The site on this bacterial Bro-N domain-containing protein posed a problem of mixed chemistry. Spread over helices, strands and loops, it set greasy and aromatic side chains among acids, bases and small polar groups, so a binder had to cover the nonpolar surface without stranding the charges beside it. The starting point was a helical minibinder of 86 residues. All structures and binding effects here were computed, by scoring modelled interfaces, and none was measured.

Target sequence: MNEIEIYKSPDNKIELQVNLENETVWLSQKQMAELFDKDSNTIGLHLKNIYSEQELIEKSTTEFFSVVQTEGKRKVTRNIKYFNLDAIISVGYRVNSKRGTQFRQWATQRLKDYPANFKTAA

Starting binder: SLFMRLYRRLSTYKTLVFVQYLEMKENKNYSEEKVKKAEEKYEEIKKLFEEIEKIEKKDNKENIEKAKEYTEKASILFNEVEEIAQ

Predicted complex (target, then binder):
């Protein structure tokens, strides 16, 4: 059931591998920086403010996923923090409403099209 | 775990209601009355999510029955927002 989908922005400038695990979408901080065309430190500051202002609860909007990365000639598995759709929407609203709107429209259509998620409670 | 599936389903309904509300708020073709109704539905589903967060995340009959109730109410709220948006 875990699935990776490719997001391509309408202007074709952004391509992201999006994790669709646990009935939502997940991006890392680095991926949000790419999506919103912002420095990763800027994304980090907004995330910090979002949680310190209690707009969202960090525990309910983050997960760690194992990611295989290549370092030279070797592959290394790292545990990377990812942020769910709620966090992504909040960051987008703060830094780049156009890119945020485009991404959430894509994401919600994918969540609505996933039959097990929304047509029946059972 | 069945409880966790119901919990995640409710969380997703909350997000979808929020997104629908934002799309209506950003679209000039929706009346202020419709946008306010969508906002009210979002506030209701947020309260349901707050309630399920209070429940211990274990598969027992009591917790599963509460999670089913809350998730069913969330499904209804989502359908209502979709109807408002039509």
């Amino acid at each position: 059931m875990n699935e990776i989908e490719i997001y391509k922005s309408p202007d074709n400038k952004i391509e992201l591998q999006v994790n669709l695990e646990n009935e939502t979408v997940w991006l890392s901080q680095k991926q949000m920086a790419e999506l919103f065309d912002k420095d990763s430190n800027t994304i980090g500051l907004h995330l910090k403010n979002i949680y310190s202002e209690q707009e969202l609860i960090e525990k309910s909007t983050t997960e760690f996923f194992s990611v295989v990365q290549t370092e030279g000639k070797r592959k290394v598995t790292r545990n990377i923090k990812y942020f769910n759709l709620d966090a992504i929407i909040s960051v987008g609203y703060r830094v780049n409403s156009k890119r945020g709107t485009q991404f959430r429209q894509w994401a919600t259509q994918r969540l609505k099209d996933y039959p097990a998620n929304f047509k029946t409670a059972a | 775990s069945l409880f966790m599936r119901l919990y995640r389903r409710l969380s997703t309904y909350k997000t979808l209601v929020f997104v629908q509300y934002l799309e209506m708020k950003e679209n000039k073709n929706y009346s202020e009355e419709k946008v306010k109704k969508a906002e009210e539905k979002y506030e209701e589903i947020k309260k349901l999510f707050e309630e399920i967060e209070k429940i211990e995340k274990k598969d027992n009959k009591e917790n599963i029955e509460k999670a089913k109730e809350y998730t069913e109410k969330a499904s209804i709220l989502f359908n209502e927002v979709e109807e408002i948006a039509q």

Each round made replacements in the template, the best binder up to that point, and was judged against it.

Round 1 tried K14Y+T15V+E26K, and computed binding went down. In the binder's first helix, Lys14 had formed a salt bridge with target Asp86, Thr15 had hydrogen-bonded to that acid while resting on target Leu85, and Glu26 had paired with target Arg104. The variant could not be placed reliably. Each replacement removed a complementary polar group, so none could be blamed alone.

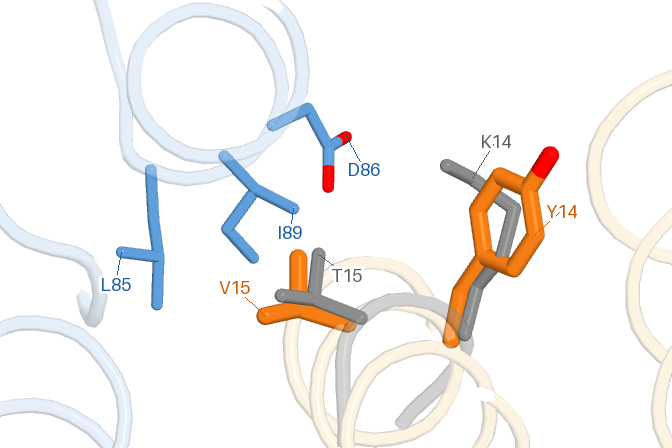
T15V and K14Y laid onto the template's pose near target Leu85, Asp86 and Ile89, with old side chains gray, new ones orange and target residues blue. Dashes in these pictures mark polar contacts in a single prediction; the discussion ignores those that don't recur across predictions.

For L2I+R8Y+K14Y, in round 2, the predicted effect was negative. Binder Leu2 had made no lasting contact, whereas Arg8 had lain against target Asn22 and hydrogen-bonded to it. No dependable pose emerged. Losing the Lys14 salt bridge was a plausible cause, though not an isolated one.

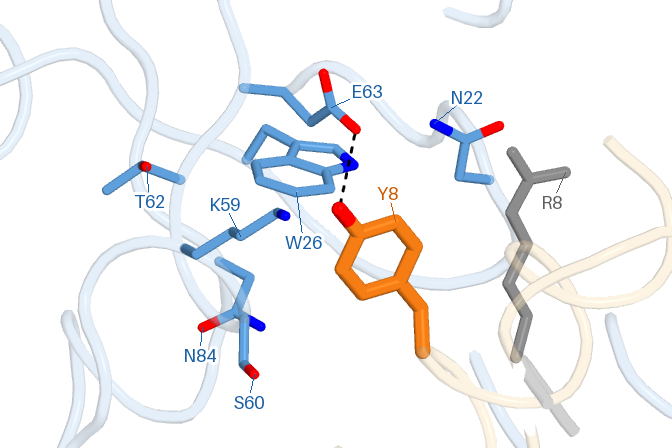
R8Y near target Asn22, Trp26 and Glu63.

Round 3 introduced T12F, which was expected to reduce affinity. Binder Thr12 had hydrogen-bonded to the backbone of target Glu23 and touched target Phe118. Phenylalanine cannot make that bond and may have been too bulky, but the pose was too uncertain to tell.

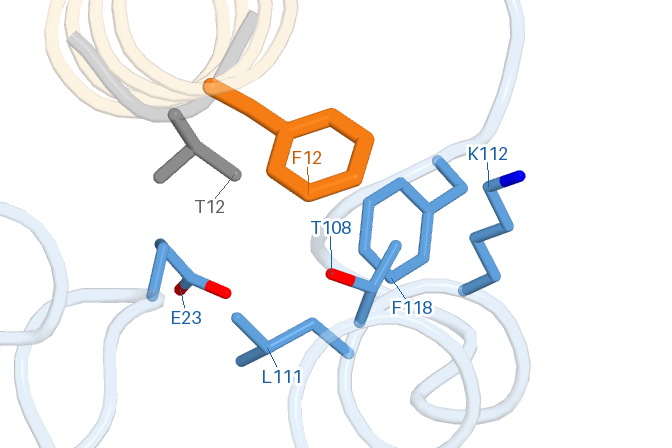
T12F near target Glu23, Leu111 and Phe118.

With Y7F+R8Y+L22N in round 4, computed binding went up sharply. The binder shifted, and its Tyr8 lay against target Asn22, Thr24, Trp26 and Glu63, hydrogen-bonding to the last; arginine had reached only Asn22. Binder Phe7 settled on target Ser60, which the tyrosine had merely grazed. Binder Asn22 gave up the leucine's contact with target Arg104 and just brushed target Tyr93.

Elsewhere, binder Phe18 met target Tyr93, binder Glu23 replaced Glu26 as the partner of target Arg104, and binder Val19 left target Thr108. The new tyrosine was an attractive explanation, but the replacements came together, and R8Y had also been part of the unfavorable round 2. All three were carried into the new template.

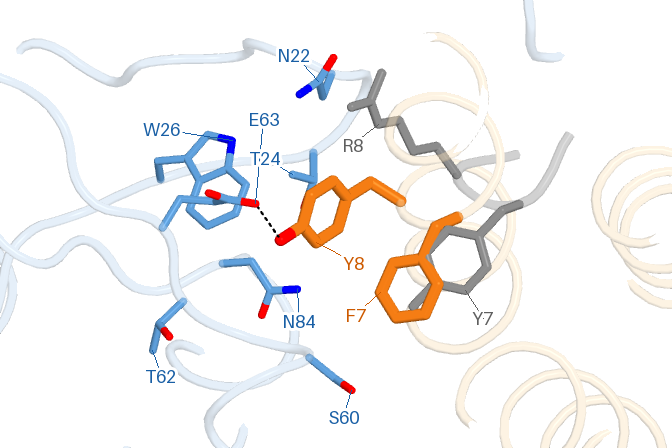
R8Y and Y7F near target Asn22, Thr24, Trp26, Ser60 and Glu63.

Y8W, in round 5, was predicted to destabilize the complex severely. Binder Tyr8's contacts around target Trp26 and Glu63 gave way to no trustworthy pose. The larger indole probably could not reproduce the fit of a phenol ring and its hydroxyl.

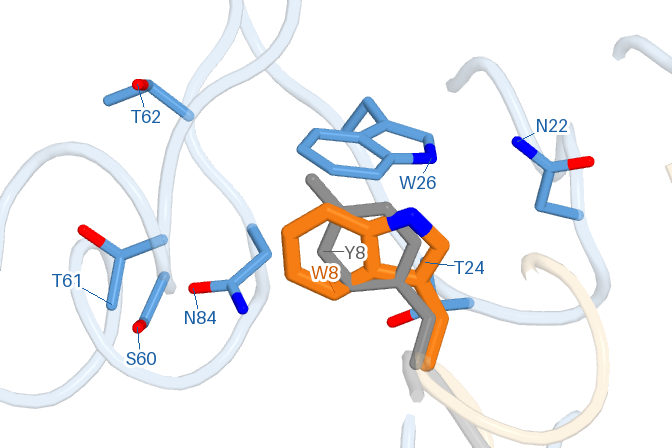
Y8W near target Asn22, Thr24 and Trp26.

Round 6 tested Y8H, which was inferior by the score. Binder His8 kept the hydrogen bond to target Glu63 and still touched target Asn22 and Trp26, but no longer packed against Thr24 or Glu63. Its smaller ring apparently supplied the donor while covering less surface than tyrosine.

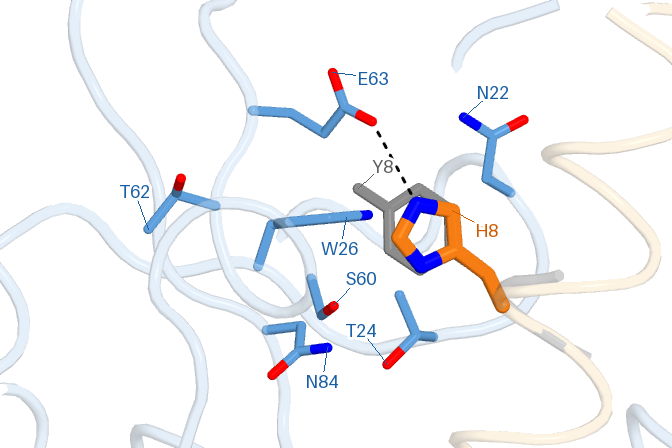
Y8H near target Asn22, Thr24, Trp26 and Glu63.

K14Y alone, in round 7, had a strongly negative predicted effect. The salt bridge to target Asp86 was exchanged for a hydrogen bond to the backbone of target Glu55. The binder moved, gaining contacts with target Leu111 and Phe118 while its Tyr8 lost target Glu63. This suggested that the lysine's charge helped hold the helix in place, and that K14Y had contributed to the losses in rounds 1 and 2.

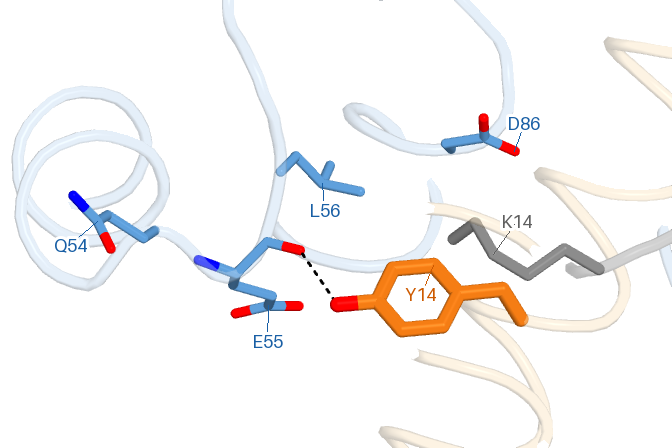
K14Y near target Glu55 and Asp86.

In round 8, L16P sent computed binding far down. Binder Leu16 had rested on target Thr108, and the variant had no credible placement. Proline lacks a backbone amide hydrogen and probably distorted the main binding helix, besides removing the leucine's nonpolar reach.

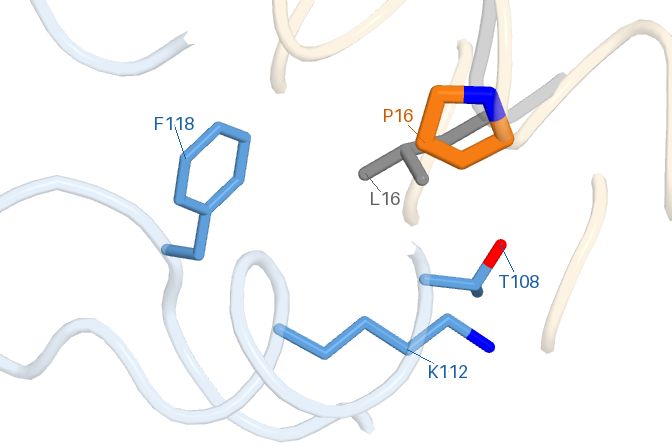
L16P laid onto the template's pose near target Thr108, Lys112 and Phe118.

K14P followed in round 9 and was expected to reduce affinity greatly. No reliable complex was obtained. Like tyrosine, proline could offer target Asp86 no positive charge, and it probably strained the helix too.

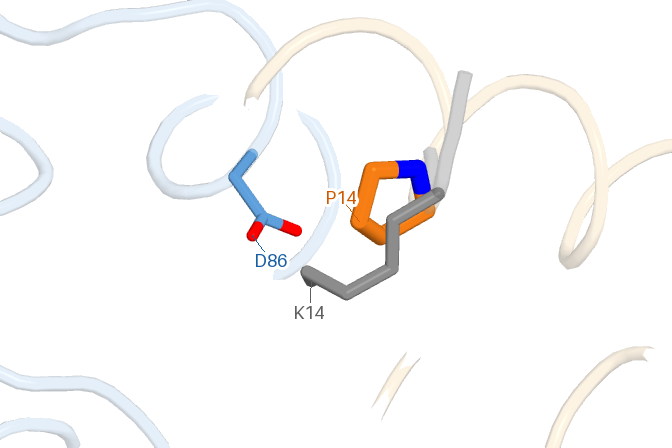
K14P laid onto the template's pose near target Asp86.

Round 10 made E39K, and the predicted effect was positive. Neither residue at this position in the binder's second helix touched the target steadily, and the only change noted was that binder Phe78 left target Lys112. The contacts did not explain the gain. Lys39 joined the template.

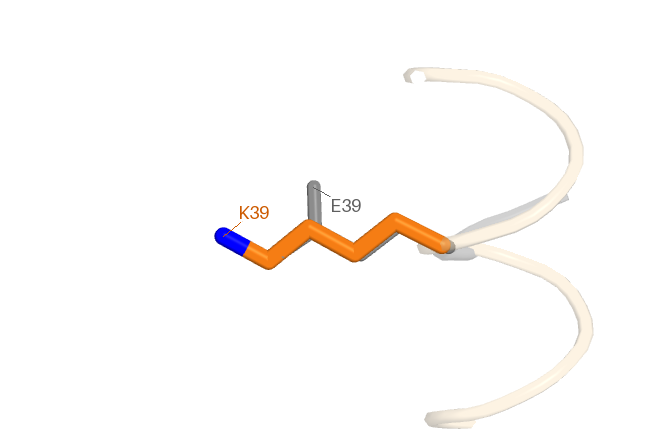
E39K, with no target residue close enough to be drawn.

Y8L+N22F+E53Y, in round 11, was far inferior by the score and could not be positioned with confidence. Leucine lacked the ring and hydroxyl that binder Tyr8 had presented to target Trp26 and Glu63. Binder Asn22 had only skimmed target Tyr93, while Glu53, in the second helix, had hydrogen-bonded to target Ser60. Rounds 5 and 6 made position 8 a suspect, but the other replacements could have contributed.

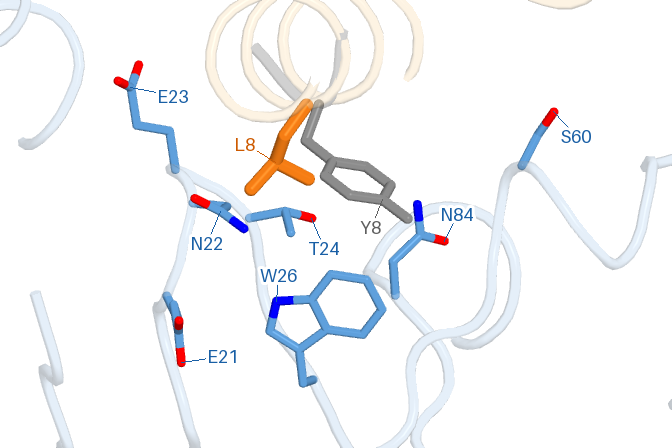
Y8L laid onto the template's pose near target Asn22, Thr24 and Trp26.

Round 12 combined L16F+Q20E+N22P, and computed binding fell steeply. In this template, binder Leu16 had nestled against target Thr108, Leu111 and Lys112, while binder Gln20 and Asn22 had only fringe contacts with target Lys112 and Tyr93, respectively. The pose was unresolved, leaving crowding by phenylalanine, the added charge and helix distortion by proline all possible.

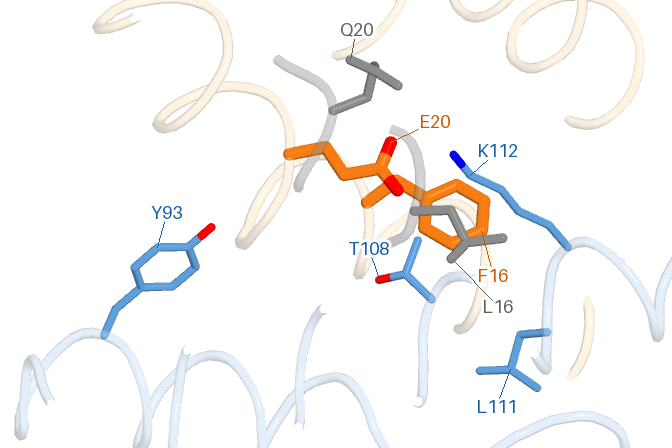
L16F and Q20E laid onto the template's pose near target Thr108, Leu111 and Lys112.

Q20W, in round 13, was predicted to be strongly destabilizing. Tryptophan made as little contact with target Lys112 as glutamine had, and binder Phe78 returned to that lysine. Nothing in these contacts accounted for so large a loss.

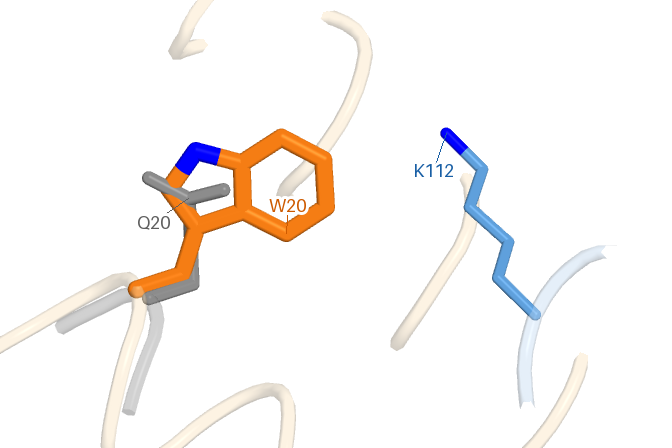
Q20W near target Lys112.

For F7W in round 14, the predicted effect was heavily negative. Binder Trp7 still lay on target Ser60, but the pose changed. Binder Ser11, Thr12 and Thr15 gained contacts with target Asp86, while binder Tyr8 lost target Glu63. The larger ring seemed to displace the helix from a better position.

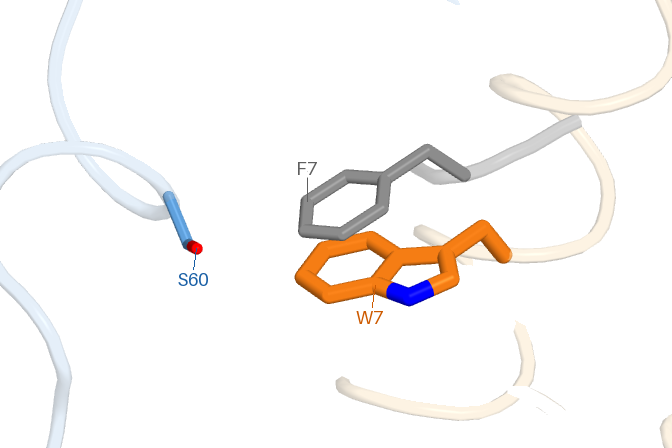
F7W near target Ser60.

Round 15 brought F18R, which was expected to enhance affinity. Binder Phe18 had lain on target Ile89 and Tyr93. Arginine kept the Ile89 contact and added salt bridges to target Glu55 and Asp86, with hydrogen bonds to target Ser90 and the Asp86 backbone. Binder Asn22 now hydrogen-bonded to target Tyr93, and binder Thr15 packed against Asp86. An aliphatic stem with a cationic tip evidently suited a nonpolar patch bordered by acids, and Arg18 entered the template.

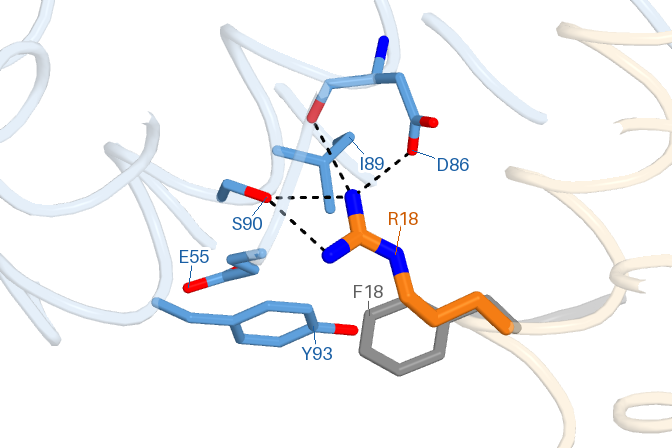
F18R near target Glu55, Asp86, Ile89, Ser90 and Tyr93.

After E53Q in round 16, computed binding dropped a long way. Glutamine kept the hydrogen bond to target Ser60 but lost the glutamate's packing there, and binder Val19 slipped off target Thr108. A carboxylate may have been the better acceptor, although these modest changes explained the drop only in part.

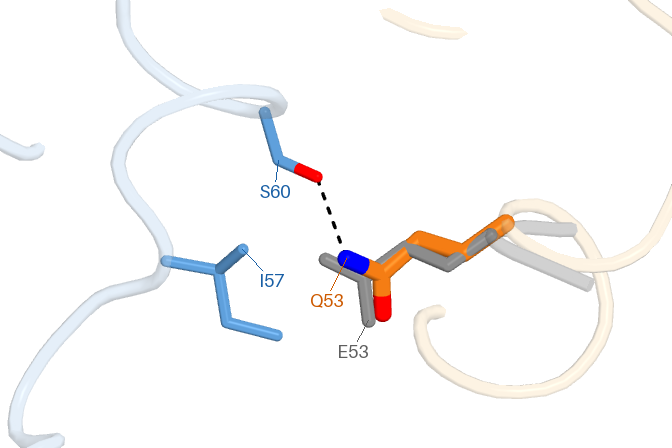
E53Q near target Ile57 and Ser60.

R9N, in round 17, was much inferior by the score. Binder Arg9 had formed a salt bridge with target Glu23 and a hydrogen bond to the backbone of target Thr120. The short, neutral asparagine touched target Leu111 instead. The binder shifted, adding hydrogen bonds to target Asp86 but pulling Phe7 off target Ser60 and Tyr8 away from target Trp26 and Glu63. Arginine's reach and charge probably anchored this end of the helix.

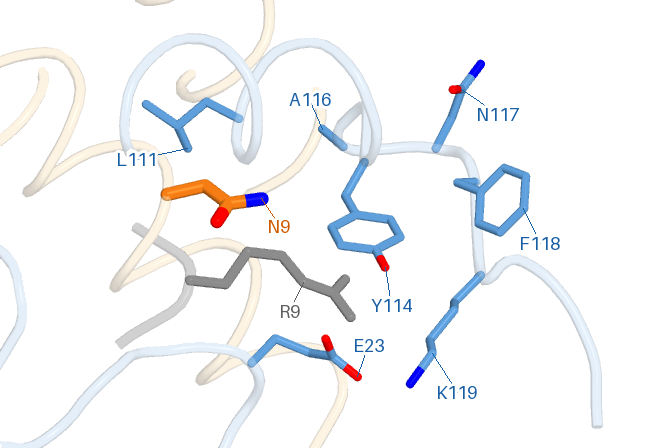
R9N near target Glu23, Leu111 and Phe118.

Round 18 tried F49P, predicted to destabilize the complex. Binder Phe49 had covered target Ser60 from the second helix, whereas proline made no sustained contact and may have bent that helix. The pose moved, with binder Arg9 gaining target Leu111 and binder Tyr8 again losing target Glu63.

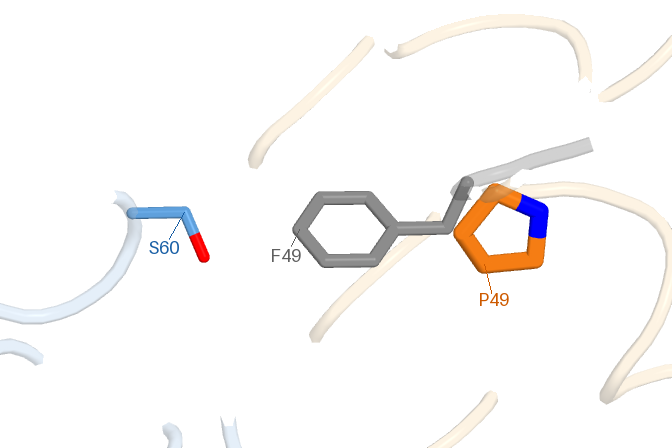
F49P near target Ser60.

The best design overall came from round 15 and carried Y7F+R8Y+F18R+L22N+E39K. Its interface was modelled with confidence, and its predicted binding was far better than that of the start.

Final binder: SLFMRLFYRLSTYKTLVRVQYNEMKENKNYSEEKVKKAKEKYEEIKKLFEEIEKIEKKDNKENIEKAKEYTEKASILFNEVEEIAQ

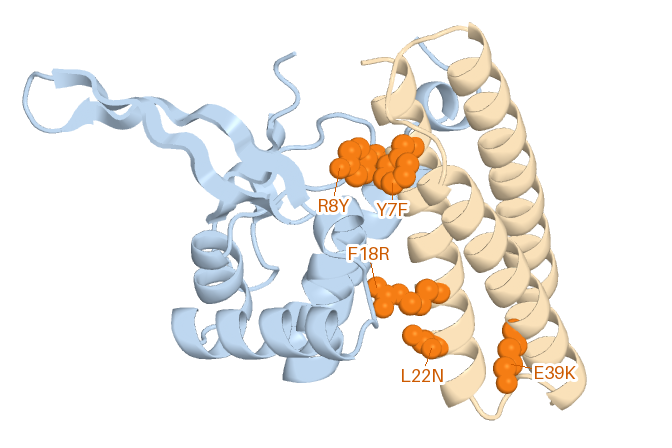
The whole final complex, with the target pale blue, the binder pale orange and side chains that differ from the start as orange spheres.

The predictions favored an interface carried mainly by the binder's first helix. Position 8 did best with tyrosine, its ring against target Trp26 and its hydroxyl available to Glu63. Positive side chains suited the target's acids: binder Arg9 at Glu23, Lys14 at Asp86, and Arg18 at Glu55 and Asp86. Between them, small hydroxyl-bearing residues fitted, with binder Thr12 at the target's Glu23 backbone and Thr15 at Asp86. Binder Leu16 and Val19 supplied aliphatic cover for target Thr108.

Around target Ser60, the models preferred phenylalanine at binder positions 7 and 49 and glutamate at 53. Binder Phe78 and Glu82 met target Lys112 from the third helix but were never varied, and Lys39 was favored for no visible reason. The predictions argued against proline in the helices, tryptophan at binder positions 7, 8 and 20, and neutral residues at 9, 14 and 53. New contacts elsewhere never compensated for a shift that separated binder Tyr8 from target Glu63.